Client: My target is a flavodoxin domain-containing protein from Bacillota. The site combines a largely hydrophobic helix face with a short strand and loops rich in aromatic and basic residues.

Target sequence: MNILIAYAGSNSTTKICAQLLAEKLPGAHVLNLSHKKPDLNDFDTIIIGSGIRFNNVNKSVLNFIRDNLDLLMKKNTAIYLCCGFPEKINQYLLHNFPKKLLNKATSIHCFGGRLKVKPYRLHDMLIMKMVQKNFKLEKRGFTEIDYDSIQKMADEILALK

Starting minibinder, 89 residues: SQAEKDAAKARKFFEVVMAILEKELAATEAEDVPEDEKDPQGLTKAQRARKTRQLMAGVRKAYRAFQQGKFDLDQFVLEVLYAIQENNN

Computed backbone of the complex, before any changes:
Amino acid sequence: MNILIAYAGSNSTTKICAQLLAEKLPGAHVLNLSHKKPDLNDFDTIIIGSGIRFNNVNKSVLNFIRDNLDLLMKKNTAIYLCCGFPEKINQYLLHNFPKKLLNKATSIHCFGGRLKVKPYRLHDMLIMKMVQKNFKLEKRGFTEIDYDSIQKMADEILALK
Amino acid sequence: SQAEKDAAKARKFFEVVMAILEKELAATEAEDVPEDEKDPQGLTKAQRARKTRQLMAGVRKAYRAFQQGKFDLDQFVLEVLYAIQENNN
């Protein structure tokens, strides 16, 4: 089983999740789609990872899917999203992915999010305190990586053997 | 209705965030320092003012998406927090 983890995102969470997933999938190759186009012929299993901003999957991921859809439909595929609202994952998937790819995917999970704001400036601290006081944003997927979902995807991929 | 309550909360949050950032921008622009002097983060006065204006633009973009019905309230607040996180990098 030759595994590619192809990811992109505007912050480090999607990369960290790709690395954590690769630790559970021996020999998996990790590639940032924002920097390089992969040759899919070397891989039988493609894991596609993206962050979510403004309800959208990263543009490099969308371009990758569009440019390679026919070949992806011939391979084992899995999808992970890094987002702050795991309960909205179906909305994000249907908005961003072709339905035939979603129906074929072996594993689909939200790996949560990681919000880490360092308050270098007083105004950042004031805004963060106002948010913490006035909004309920401390959901698990919003501020923490969901390690159990990463393990679950790894188990589902390994069960294909 | 809950939609009306959420719109009022979003408007108040937006107005408070923008007021805080406008005050920071004014304070940065009023600093009596040489233009080439750098702070501990390696940024000049002009660079810090530009980062604040960029953050204000990002907050406006998120609020517009909320007003257009693309976001619920929680997602609007999250997108503002992501804008802050990216601005600090």

Consultant: All structures and outcomes here are computed, scored from predicted interfaces without experimental confirmation. The binder's third helix runs through the site, its first lies against the target helix carrying H123 and I127, and its second covers the target's F54.

Client: What does Q75M+L81Q do?

Consultant: The score is about level, so the start remains the working design. On helix 3, M75 gives up a hydrogen bond to the target's N55, keeps F85 and reaches K88. Q81 still meets the target's M128 and V131 but leaves L115 and F142. The binder's E86 also loses its hydrogen bond to the target's S10. The contacts don't explain why these losses are tolerated.

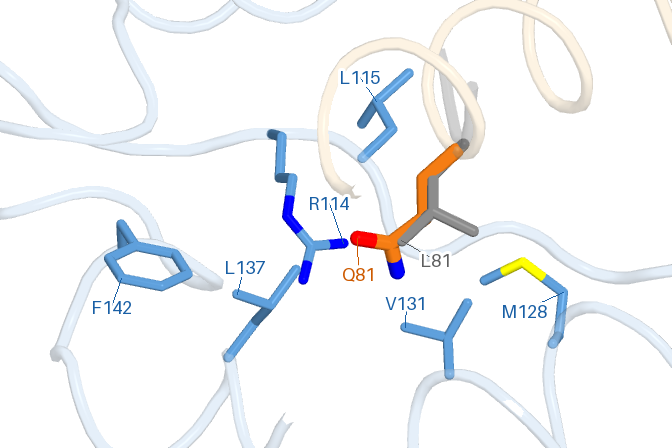
L81Q, with the old side chain gray, the new one orange and target residues, including L115, M128, V131 and F142, blue. The close-ups each come from a single predicted structure, whose polar contacts are dashed; the text counts only contacts that most of the models share.

Client: And Y82I?

Consultant: Predicted binding is essentially unchanged, and tyrosine stays. From helix 3, its ring rests against the target's R53 and L115. The shorter isoleucine reaches only R53, suggesting that this L115 contact is dispensable.

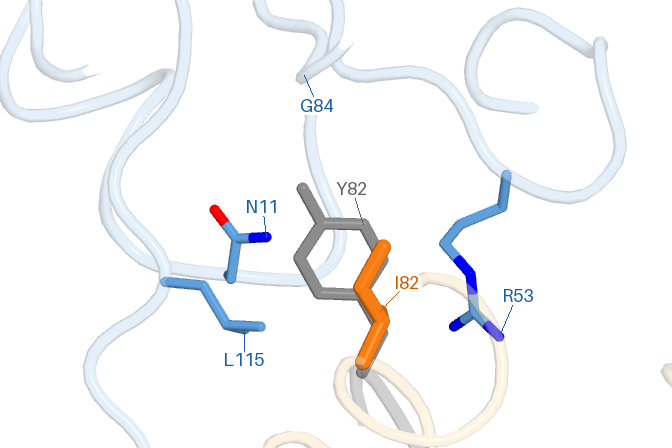
Y82I beside the target's R53 and L115.

Client: What about E79R?

Consultant: That variant is far inferior by the score and is dropped. E79, on helix 3, lies against the target's R53 and F54, forming a salt bridge with the first and a hydrogen bond to the backbone of the second. With arginine, no reliable placement emerges. It probably forfeits both bonds and brings positive charge up to R53.

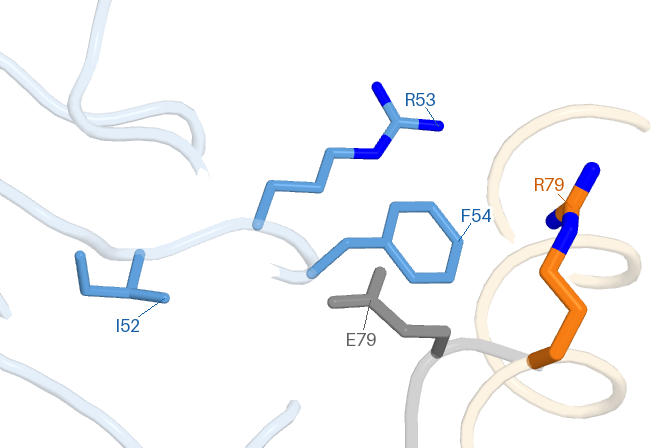
E79R with the target's I52, R53 and F54.

Client: How does V17T+Q85R fare?

Consultant: Predicted binding is stronger, and this becomes the working design. On helix 1, T17 touches the target's I127 as valine did. On helix 3, R85 trades a hydrogen bond to the backbone of the target's K116 for contact with N11 and L115. Elsewhere, binder F13 reaches target I127, while binder T52 loses its hydrogen bond to target R121. Arginine's reach may help, but neither replacement is seen alone.

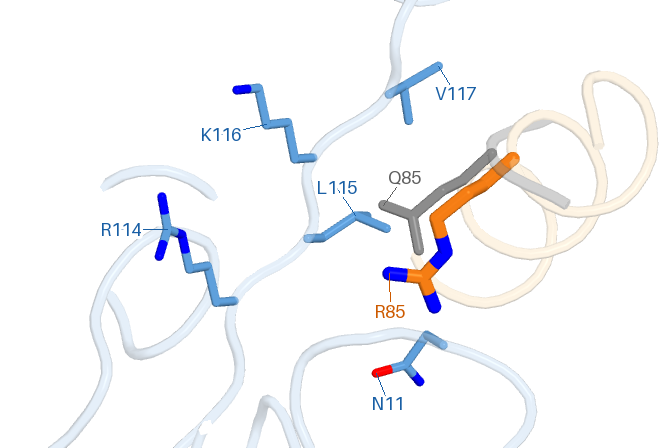
Q85R among the target's N11, L115 and K116.

Client: What happens with Q75L+N88R?

Consultant: Predicted binding is much weaker, so neither is kept. Both sit on helix 3. L75 retains the target's F85 but cannot make glutamine's hydrogen bonds to N55 and K88. R88 stays against the target's Y120 and turns a hydrogen bond with D124 into a salt bridge, yet approaches the positive R121. Binder E24 also nears target D124, and binder L21 leaves target H123. Repulsion and lost hydrogen bonds could both contribute.

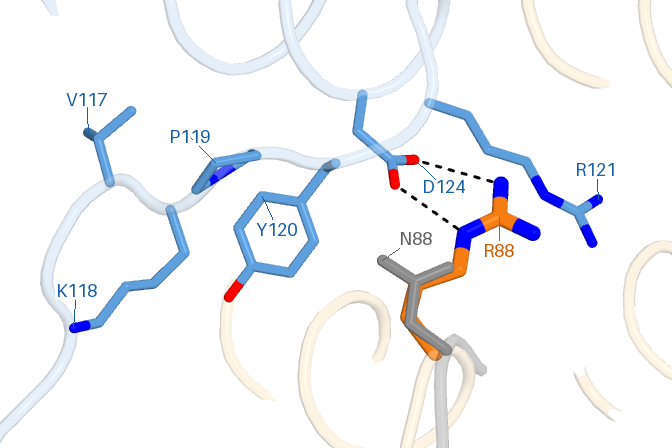
N88R near the target's Y120, R121 and D124.

Client: And E24S+F71L?

Consultant: It is far superior by the score, and both replacements enter the working design. On helix 1, E24 simply rested against the target's H123, whereas serine also hydrogen bonds to it. In the loop before helix 3, L71 covers the target's F54 as phenylalanine did. Binder T52 regains its bond to target R121 and meets H123, although binder F13 leaves target I127 and binder Q75 loses its bond to target K88. A small, neutral hydroxyl may suit H123, but the credit belongs to the pair.

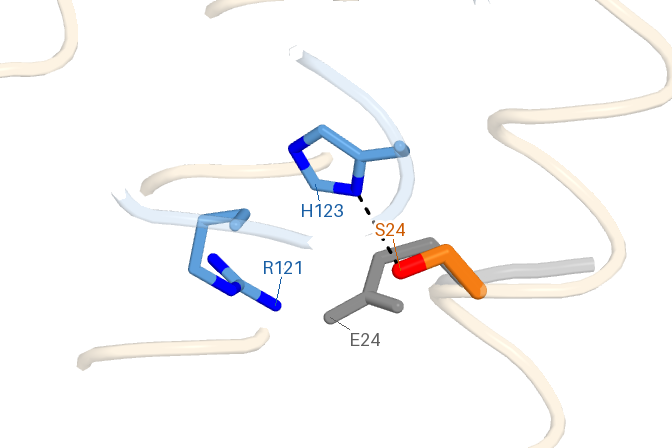
E24S beside the target's R121 and H123.

Client: What does E86D give?

Consultant: Stronger predicted binding, so it is carried forward. Either acid on helix 3 forms a salt bridge with the target's R53. The binder's neighbouring R85 now touches the target's N11, though it also sits near R53's like charge. Perhaps the shorter acid holds the bridge in a better geometry.

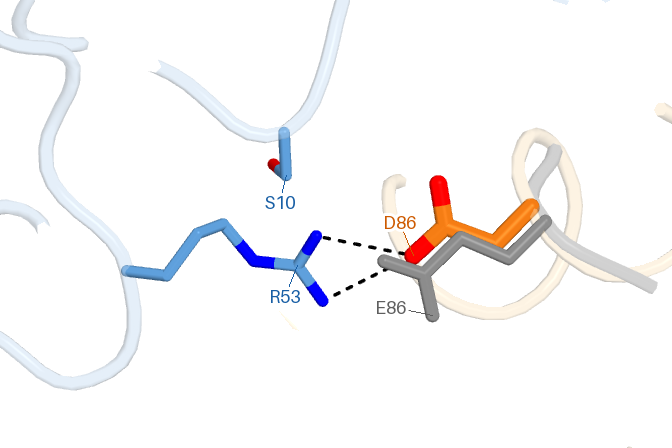
E86D with the target's S10 and R53.

Client: How about R85Q+D86W?

Consultant: This variant is inferior by the score, so R85 and D86 stay. Glutamine keeps the target's L115 but loses N11, and tryptophan abandons the R53 salt bridge, merely grazing the target's S10. Those losses seem to outweigh any relief from moving positive charge away from R53.

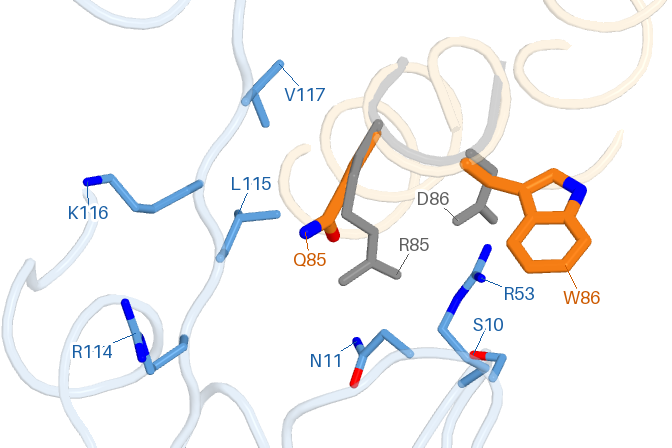
R85Q+D86W near the target's S10, N11, R53 and L115.

Client: What of P40E+D74A?

Consultant: The score hardly moves, and neither is adopted. Binder loop position 40 has no lasting target contact either way. On helix 3, A74 keeps the target's F85 but loses the salt bridge to R140, while binder Q75 gains a hydrogen bond to target Y92. That bridge appears dispensable, or its loss is compensated.

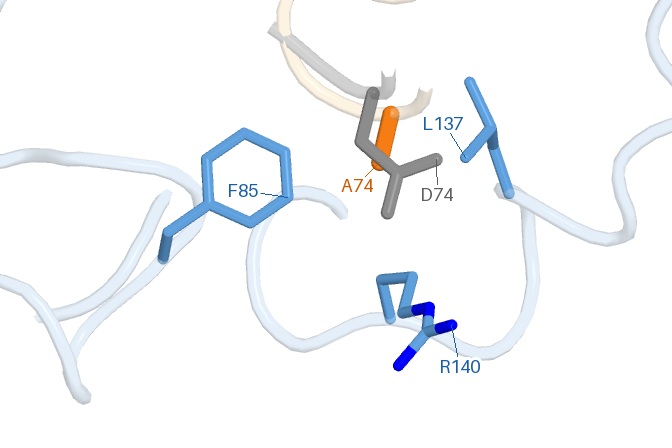
D74A with the target's F85, L137 and R140.

Client: And K61A?

Consultant: Predicted binding is comparable, and lysine stays. From helix 2 it lies against the target's F54, which alanine only brushes. Binder Q75 picks up a hydrogen bond to target Q91. The binder's other contacts with F54 may be enough.

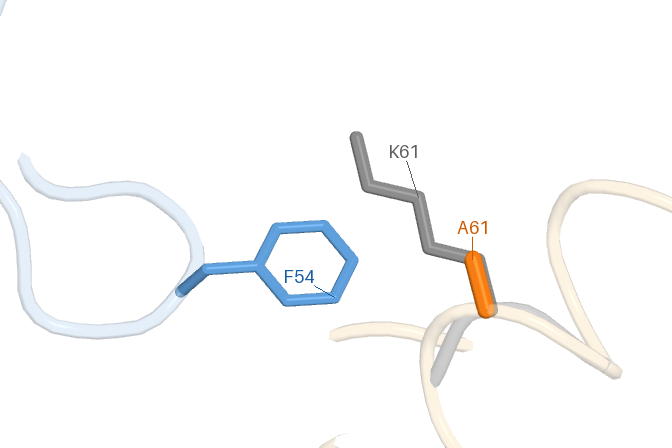
K61A beside the target's F54.

Client: Where does V16K+Q41N land?

Consultant: About even with the working design, which stands. On helix 1, K16 meets the target's M130 as valine did, presumably through its hydrocarbon stem. In the loop, the shorter N41 nearly loses glutamine's contact with the target's Y120.

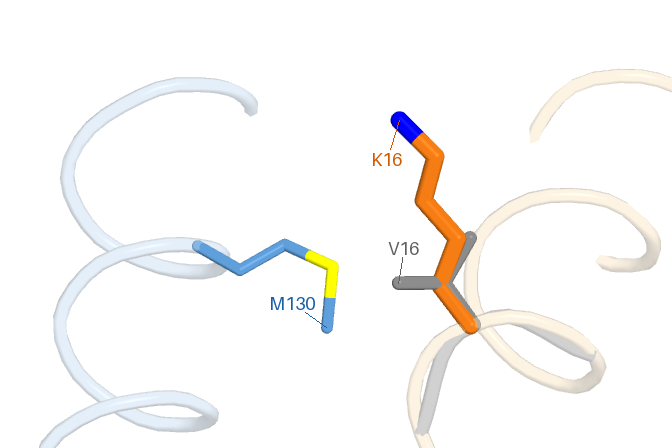
V16K next to the target's M130.

Client: What about I84F+R85S?

Consultant: Predicted binding weakens, and the pair is set aside. On helix 3, F84 keeps the target's V117 and I127 but exchanges D124 for H123. S85 loses the target's N11 and only skims L115, K116 and V117. Binder N87 gains a hydrogen bond to target R121, but binder I20 and L21 leave target I127, and binder Q41 leaves target Y120. The ring may push helix 1 aside, though losing arginine could matter too.

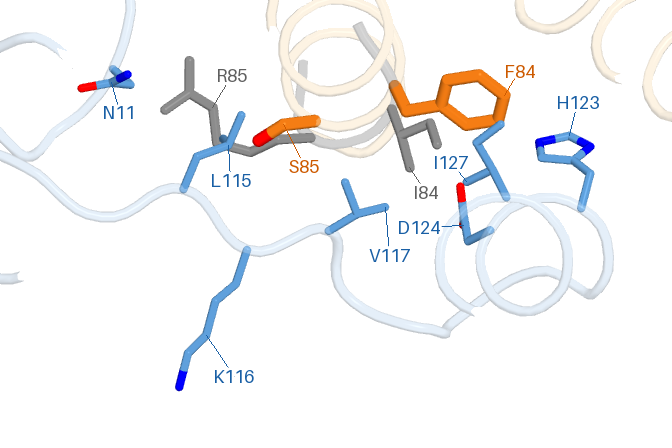
I84F+R85S among the target's N11, L115, V117, H123, D124 and I127.

Client: How does Q41I compare?

Consultant: It is roughly tied by the score, so glutamine remains. Both side chains rest on the target's Y120, suggesting that this loop contact needs no amide.

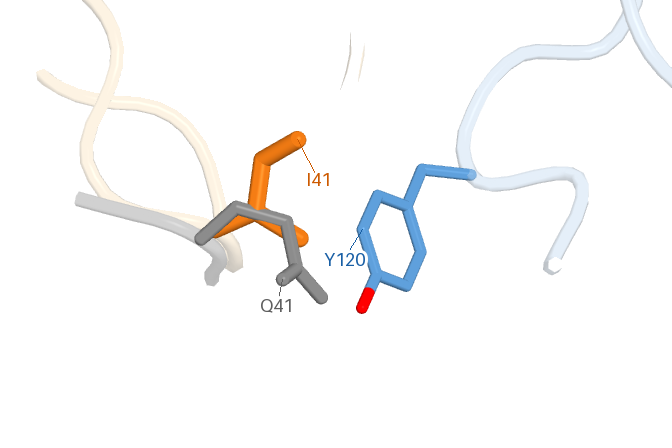
Q41I beside the target's Y120.

Client: And D39M+L55S?

Consultant: The variant is far inferior by the score and is discarded. Binder loop position 39 has no persistent target contact before or after. On helix 2, L55 only grazes the target's H123 and D124, and serine loses even that. Binder T52 also leaves target H123, and binder I84 leaves target V117. These modest changes hardly explain so large a drop; the original residues may support the binder's own fold.

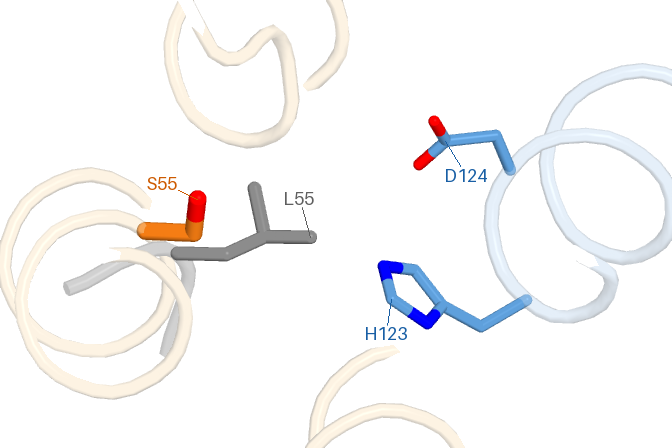
L55S near the target's H123 and D124.

Client: What does L21F+D72P do?

Consultant: It gives weaker predicted binding, so the working design stands. On helix 1, F21 meets the target's H123 and I127 as leucine did. Just before helix 3, P72 loses the salt bridge to the target's K88, making only faint contact with it and N55. Binder D74 takes over that bridge and binder Q75 bonds to target Y92, apparently without compensating. Proline's rigidity, the lost charge or the ring's bulk could each be responsible.

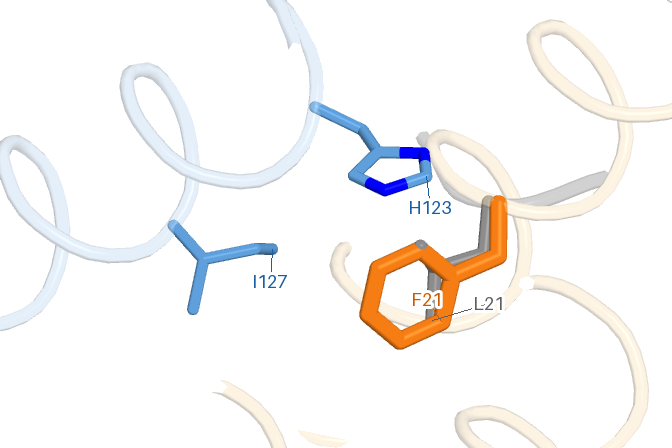
L21F with the target's H123 and I127.

Client: Which design is best overall?

Consultant: The one carrying V17T+E24S+F71L+Q85R+E86D. It is far superior to the start by the score, and its interface is confidently predicted.

Its sequence: SQAEKDAAKARKFFEVTMAILEKSLAATEAEDVPEDEKDPQGLTKAQRARKTRQLMAGVRKAYRAFQQGKLDLDQFVLEVLYAIRDNNN

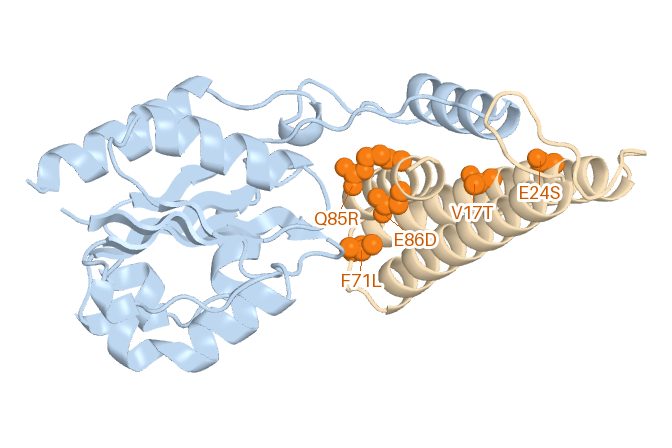
The whole final complex, with the target pale blue, the binder pale orange and side chains that differ from the start as orange spheres.

Client: So what does this target want from a binder?

Consultant: The predictions favor a hydrophobic centre edged with polar partners. The binder's F13, I20 and L21 on helix 1, and V77, L78, L81 and I84 on helix 3, cover the target helix from H123 to V131 and nearby F85, F135 and F142. The binder's A62, A65 and L71 surround the target's F54. Most of this rests on modelled contacts rather than isolated replacements.

The clearest preference is for acids facing the target's R53: glutamate at binder position 79 and aspartate at 86. Paired replacements also favor serine at 24, facing the target's H123, with leucine at 71, and arginine at 85 with threonine at 17. Binder positions 16, 41, 61, 74 and 82 tolerate the replacements seen.

The predictions argue against arginine at binder position 79. With less certainty about the individual cause, they also disfavor arginine at 88 with leucine at 75, bulky rings at 21, 84 or 86, proline at 72, and replacing D39 and L55 together, however little those two touch the target.